# A nanobody against a helical site on a Sulfolobaceae protein

A tryptophan is the most distinctive residue of this mostly helical site, with a broad ring system suited to packing and a ring NH that can donate a hydrogen bond. It belongs to the target, a conserved protein from Sulfolobaceae. All structures and binding effects described here are computed, not measured.

Target sequence: MSLIDIMWKLVNYSIPLANDDFETYLTKDGTITEEGLNLWKDAIKAIREAYSKIDKGDKQSSFKLLSQALEKLNSIKSNKPLPPDAKVRFEEVKNNVSKAIELLKS

Starting nanobody (VHH): ELQLVESGGGLVQAGGSLTVSCAASGRGFSTYAVGWSRQAPGKERELVAVINSDGRALYADTVKGRFTISRDNAKNTLYLQMNSLKPEDTAMYYCAAFDTGGPPRAYWGQGTQVTVSG

Predicted complex (target, then binder):
Amino acid sequence: MSLIDIMWKLVNYSIPLANDDFETYLTKDGTITEEGLNLWKDAIKAIREAYSKIDKGDKQSSFKLLSQALEKLNSIKSNKPLPPDAKVRFEEVKNNVSKAIELLKS
Amino acid sequence: ELQLVESGGGLVQAGGSLTVSCAASGRGFSTYAVGWSRQAPGKERELVAVINSDGRALYADTVKGRFTISRDNAKNTLYLQMNSLKPEDTAMYYCAAFDTGGPPRAYWGQGTQVTVSG
Repeated sequence: MSLIDIMWKLVNYSIPLANDDFETYLTKDGTITEEGLNLWKDAIKAIREAYSKIDKGDKQSSFKLLSQALEKLNSIKSNKPLPPDAKVRFEEVKNNVSKAIELLKS
Repeated sequence: ELQLVESGGGLVQAGGSLTVSCAASGRGFSTYAVGWSRQAPGKERELVAVINSDGRALYADTVKGRFTISRDNAKNTLYLQMNSLKPEDTAMYYCAAFDTGGPPRAYWGQGTQVTVSG
């Protein structure tokens, strides 16, 4: 997948799918803290902004934004194991952000 | 609130073709990215295809060249044309809409079964 395809999938598929987990049950049942939810919200905001920057050809801003987003995603801690489906969706977001960062380096 | 209802699933021989449809009711269909996911027994739900509001489509590698996603915003309808079907395509097919305008959210249908024999 190209950089723009990865970012399109992140914004239009991966994030909306995973965000449903964070907003509907993970925070309410205590699996993810309020701090973890705020890290998630900040990360998806940065990913959305990076997508806009890539569309305009600004690779430097998008690299910085995605690197900050991945750092935030990696900092989210859970009090309990994530349910299997939520874990798969969360890891997909992180993996695609990592792939986009690697493509921006090349 | 958006509601999605799939139809058109059924039994088809390997190598055959089938079109599944998704009717949307409620607000926002024309502004959402919409798509298809599928879930086979004992497997995780996987993305099949997604098409954004401007018609740009993304396909899973396993269906590229065989499946075509399209949307008709005037009719609030999403289509998946499936050609050269394989037994591995057997799954429950779910229509989805992805709201990216505010807090991101996904809407799902109840699914339509596609079974490929042979």

Residues are numbered sequentially along each chain, not by an antibody scheme. Each round makes one or more swaps in the incumbent, the best design so far.

## The middle of the CDR3 loop

What does G102S do in the binder's CDR3?

Predicted binding is essentially unchanged, and the starting design stays. Serine adds a small hydroxyl-bearing side chain, but neither version can be placed reliably on the target, so there are no contacts to compare.

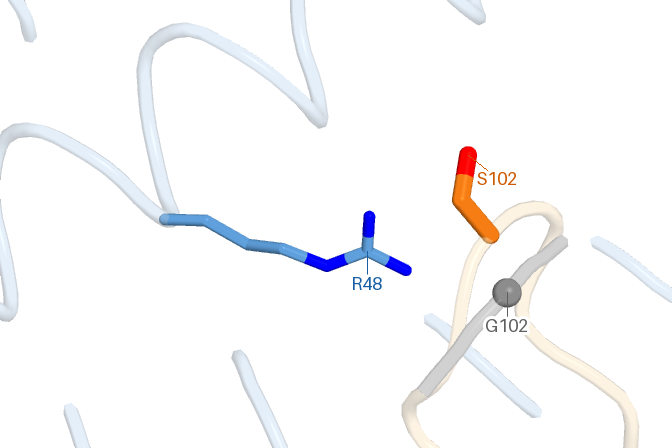
G102S is shown with target Arg48, the old side chain in gray, the new one in orange and the target in blue. Only one of the repeated predictions is pictured each time, with dashes for its possible hydrogen bonds; the text counts only contacts that most of the models share.

How does P104N fare, two positions along?

It is predicted to be harmful and is dropped. Asparagine replaces a rigid, nonpolar ring with a flexible amide. That may loosen the loop, though without a dependable pose for either design, contacts cannot explain the result.

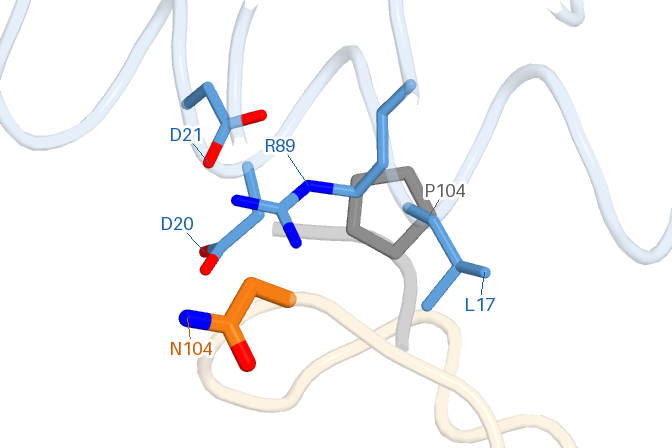
P104N is shown with target Leu17, Asp20, Asp21 and Arg89, the old binder laid onto the new pose.

What about an aromatic side chain, with G102Y?

This swap is predicted to be neutral and is not kept. The binder's placement remains uncertain, and tyrosine makes no more difference here than the much smaller serine.

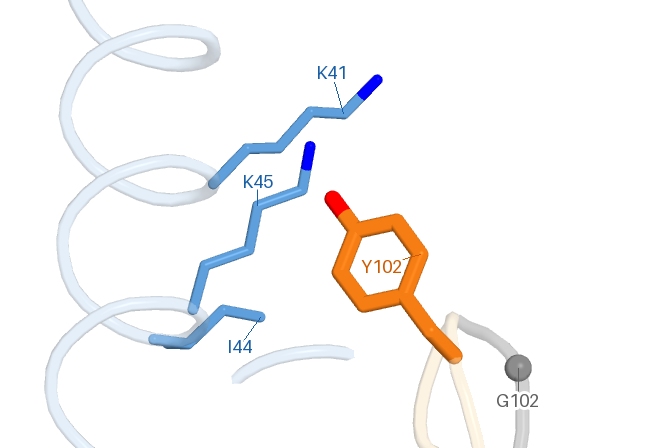
G102Y appears with target Lys41, Ile44 and Lys45.

## CDR2 and the neighbouring loops

What follows from I51T in CDR2?

Predicted binding is improved, and this design becomes the incumbent. The binder now has a well-defined modelled pose, in which Thr51 just grazes target Trp8. So slight a contact hardly explains the gain; the smaller, more polar side chain may instead alter how CDR2 sits.

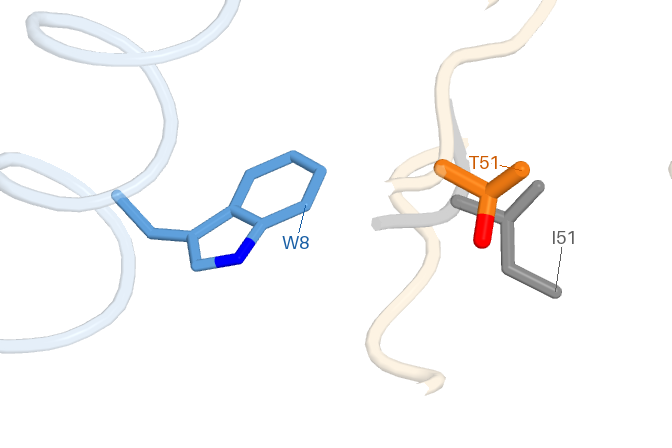
I51T is drawn with target Trp8.

How do T100E and R105M work together in CDR3?

Computed binding goes down sharply, and both are discarded. In the incumbent, Thr100 makes a backbone hydrogen bond with target Arg48, and Arg105 brushes target Pro16. After the swaps, the pose is uncertain. Adding a negative charge while removing a positive one may disturb the loop, but neither swap is tested alone.

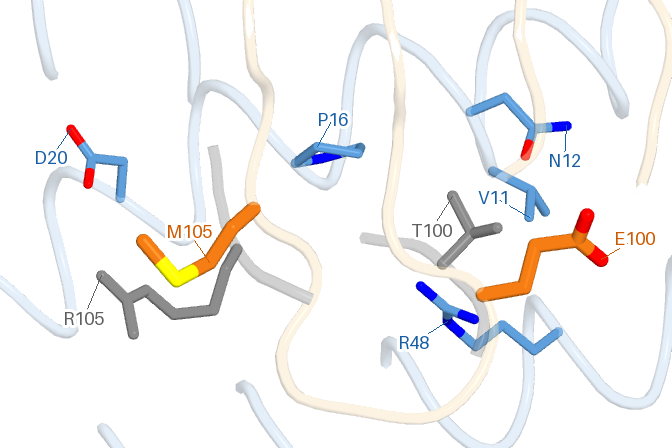
T100E and R105M are shown with target Val11, Asn12, Pro16, Asp20 and Arg48.

What happens with R56N in CDR2 and A106V in CDR3?

Predicted binding is weaker, so the incumbent stands. Binder Arg56 forms a salt bridge with target Asp5 and lies against Trp8, while binder Ala106 lightly meets target Pro16, Leu17 and Asp20. The variant has no reliable placement. Short, uncharged asparagine cannot make that salt bridge, and branched valine may crowd its neighbours; either could be responsible.

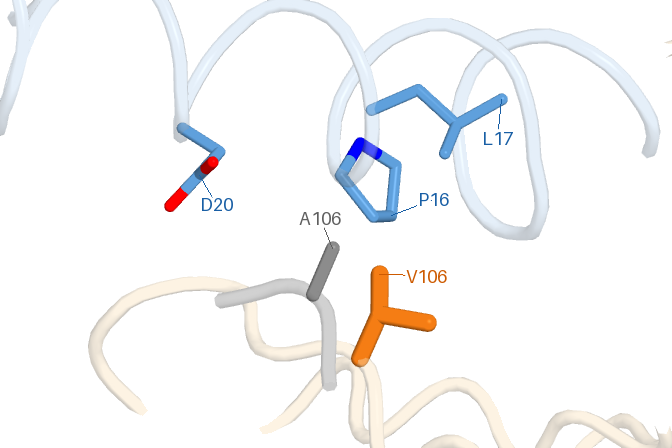
A106V appears with target Pro16, Leu17 and Asp20.

And L58G with A106Y, in the same two loops?

The pair is predicted to be strongly deleterious and is left behind. Binder Leu58 rests against target Met1, Trp8 and Lys9, a surface glycine has no side chain to cover. Tyrosine puts a large ring where Ala106 only skims the target. The pose becomes uncertain, plausibly through lost packing, crowding or both.

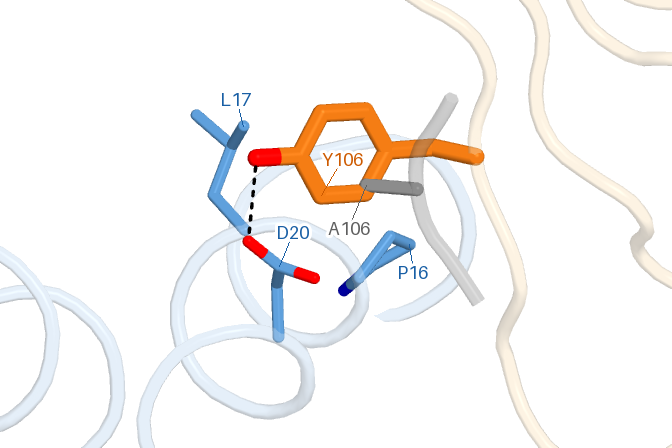
A106Y is drawn with target Pro16, Leu17 and Asp20.

What is the effect of D54S in CDR2?

It is predicted to be harmless, with no gain to displace the incumbent. Binder Asp54 makes only glancing contact with target Trp8 and Tyr51, and serine has no lasting partner. Binder Leu58 gains packing against target Asp5, without an evident benefit. The acid at position 54 appears dispensable.

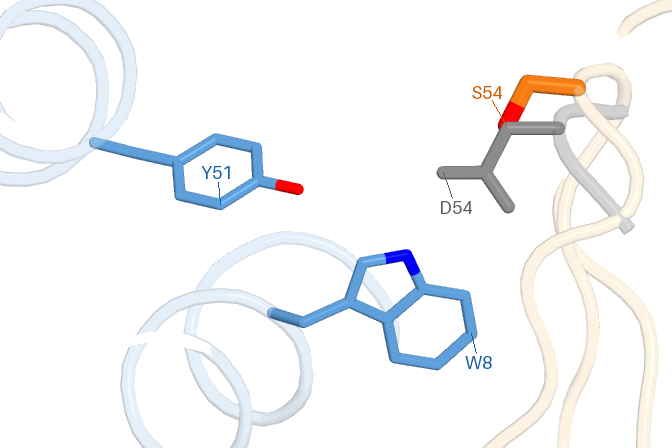
D54S is shown with target Trp8 and Tyr51.

How does CDR1 respond to Y32K?

Predicted binding stays about the same, so the binder keeps Tyr32. Neither tyrosine nor lysine touches the target consistently, which may explain why so different a side chain is tolerated. Elsewhere, binder Thr100 comes to rest against target Asn12.

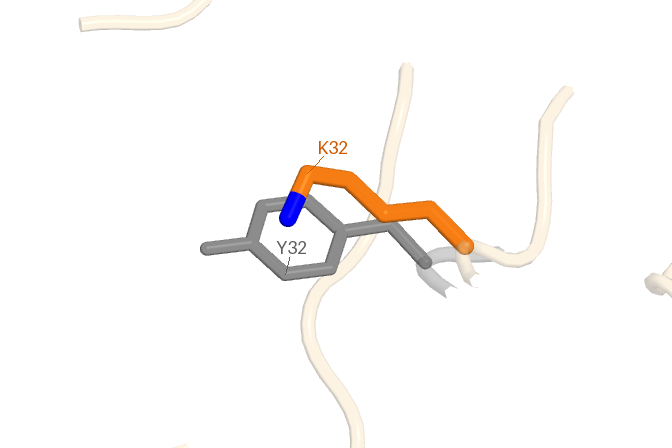
Y32K is shown with no target residue close enough to be drawn.

## CDR3 along the target helix

What does T100S do in CDR3?

Computed binding goes down, and threonine stays. The incumbent's backbone hydrogen bond between Thr100 and target Arg48 gives way to an uncertain pose. Serine keeps the hydroxyl and loses only a methyl group, suggesting that threonine's branched shape helps position the loop.

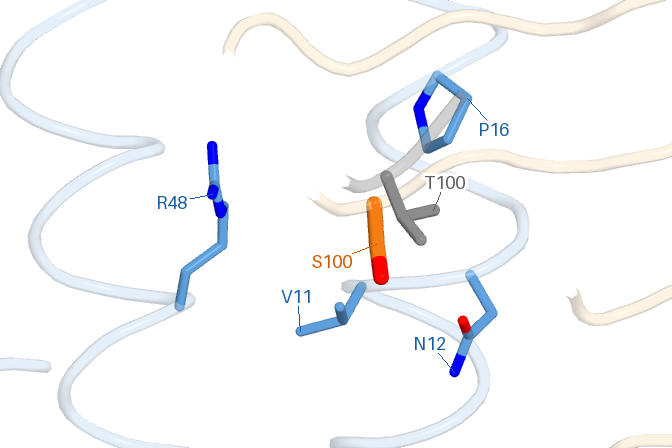
T100S appears with target Val11, Asn12, Pro16 and Arg48.

What comes of P104H, further along the loop?

Predicted binding is reduced, and the swap is rejected. Binder Pro104 nestles among target Ile15, Pro16, Asn19 and Ile44, with a backbone hydrogen bond to Asn19. With histidine, no dependable pose emerges. A compact ring that restrains the backbone probably suits this largely nonpolar patch better than a bigger, polar one.

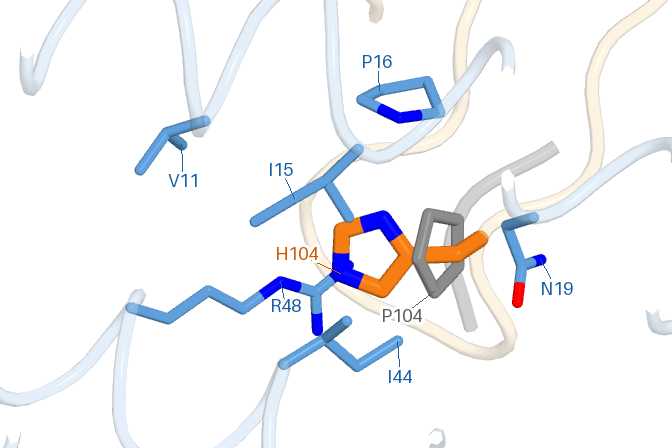
P104H is shown with target Val11, Ile15, Pro16, Asn19, Ile44 and Arg48.

How do F98M and R105S fare, on opposite sides of CDR3?

Together they are predicted to be harmful, and neither is kept. Binder Phe98 lies against target Tyr13 and Pro16, while binder Arg105 only grazes that proline. The variant cannot be placed with confidence. Methionine lacks the flat face that suits packing against those rings, although losing Arg105 may also matter.

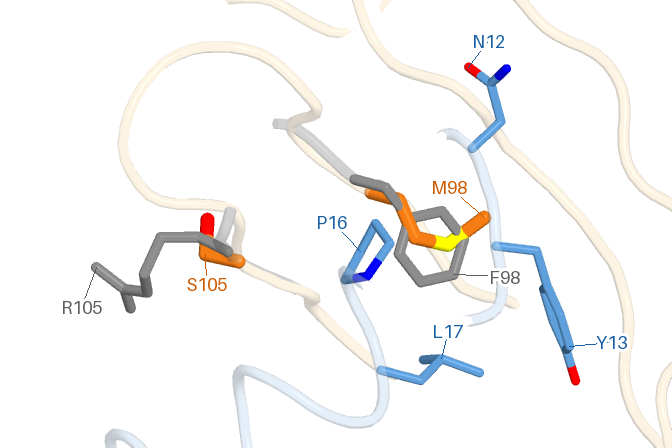
F98M and R105S are drawn with target Asn12, Tyr13, Pro16 and Leu17.

## Around target Trp8, Asn12 and Tyr13

What happens with A33S in CDR1, N52D in CDR2 and F98Y in CDR3?

Predicted binding is stronger, and all three enter the incumbent. Binder Ser33 keeps alanine's packing against target Asn12 and adds a hydrogen bond to it. At binder position 52, asparagine's hydrogen bond to target Asn12 is replaced by aspartate's to target Trp8, with packing against that ring preserved. Binder Tyr98 covers target Tyr13 and Pro16 as phenylalanine does.

Elsewhere, binder Thr100 gains packing against target Asn12, and binder Gly102 loses a backbone hydrogen bond to target Arg48. Giving both Asn12 and Trp8 a polar partner may explain the gain, but no single swap can be credited.

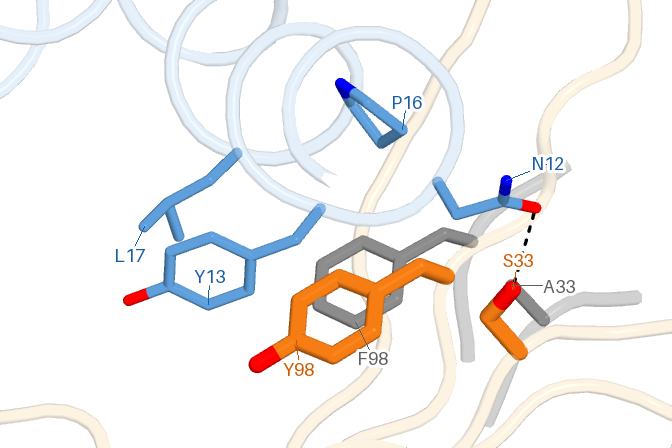
F98Y and A33S appear with target Asn12, Tyr13, Pro16 and Leu17.

## CDR3 near target Pro16 and Arg48

What do D99T and P104L do to CDR3?

The pair is predicted to be deleterious, so the incumbent holds. Binder Asp99 only brushes target Pro16, whereas Thr99 hydrogen-bonds to target Arg48, including through the backbone. Binder Leu104 meets target Asn19, Ile44 and Arg48, but gives up proline's packing against Ile15 and Pro16 and its backbone bond to Asn19.

The pose also shifts. Binder Leu58 reaches target Tyr13, and binder Gly102 regains its bond to target Arg48. Meanwhile, binder Ser33 and Thr100 lose their packing against target Asn12, as does binder Tyr98 against target Tyr13. The new bonds apparently do not repay the disturbed fit.

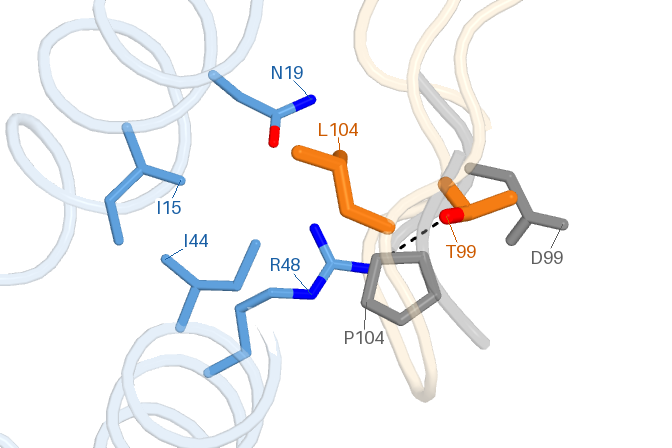
P104L and D99T are shown with target Ile15, Asn19, Ile44 and Arg48, the old binder laid onto the new pose.

What about D54G in CDR2 with G102D in CDR3?

Computed binding goes up, and both are carried forward. Binder position 54 has no steady target contact before or after. Gly102 has none either, but Asp102 just reaches target Arg48. Attraction between those opposite charges may help, as may glycine's backbone freedom in CDR2; the round does not separate the two.

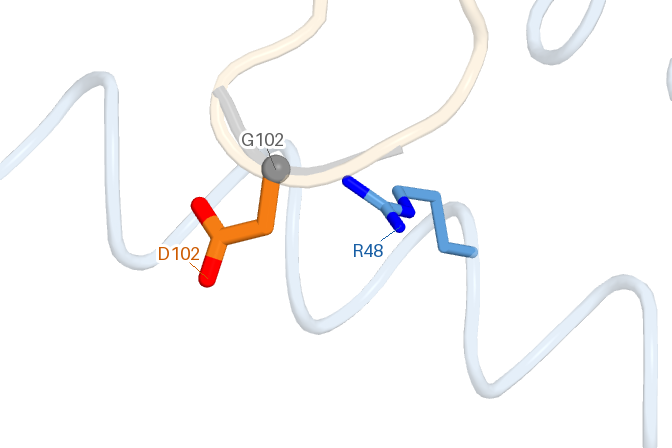
G102D is drawn with target Arg48.

How does D99Q fare in CDR3?

It is predicted to be beneficial and joins the incumbent. Glutamine, like aspartate, only skims target Pro16, so the contacts do not explain the gain. Removing a charge or lengthening the side chain might favor the loop's bound shape.

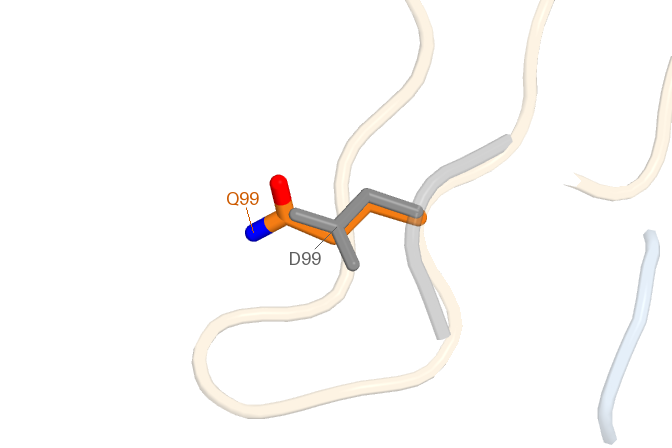
D99Q is shown with no target residue near enough to be drawn.

## The whole interface

Which design comes out best?

It carries A33S, I51T, N52D, D54G, F98Y, D99Q and G102D. Its predicted binding is far stronger than the starting design's, and its interface is modelled with confidence.

Final sequence: ELQLVESGGGLVQAGGSLTVSCAASGRGFSTYSVGWSRQAPGKERELVAVTDSGGRALYADTVKGRFTISRDNAKNTLYLQMNSLKPEDTAMYYCAAYQTGDPPRAYWGQGTQVTVSG

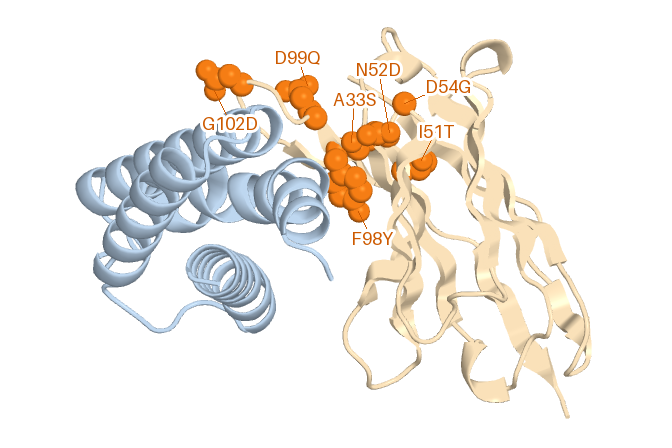
The final complex shows the target in pale blue and the binder in pale orange, with side chains that differ from the start as orange spheres.

What does this target want from a binder?

The predictions favor surrounding target Trp8 with binder Val50, a hydrogen-bond acceptor such as Asp52, and the long, positive Arg56, which also pairs with target Asp5. Nonpolar Leu58 covers target Met1 and Lys9, while the small hydroxyl of Ser33 meets target Asn12.

Further along the helix, they favor an aromatic ring at binder position 98 against target Tyr13 and Pro16, threonine at 100 against target Val11 and Asn12, and proline at 104 in the patch around target Ile15 and Ile44. Binder Ala106 and framework Trp108 cover target Leu17, and framework Leu47 adds packing against target Tyr13. Binder Thr51 and Gln99 are favored despite little direct contact, while positions 32, 54 and 102 tolerate the swaps tried.

The predictions argue against replacing binder Pro104 or Thr100, and against gaining hydrogen bonds at the cost of packing along the helix. Less certainly, since these swaps come only in pairs, they also disfavor removing the binder's Arg56, Leu58, Arg105 or ring at 98, or enlarging Ala106.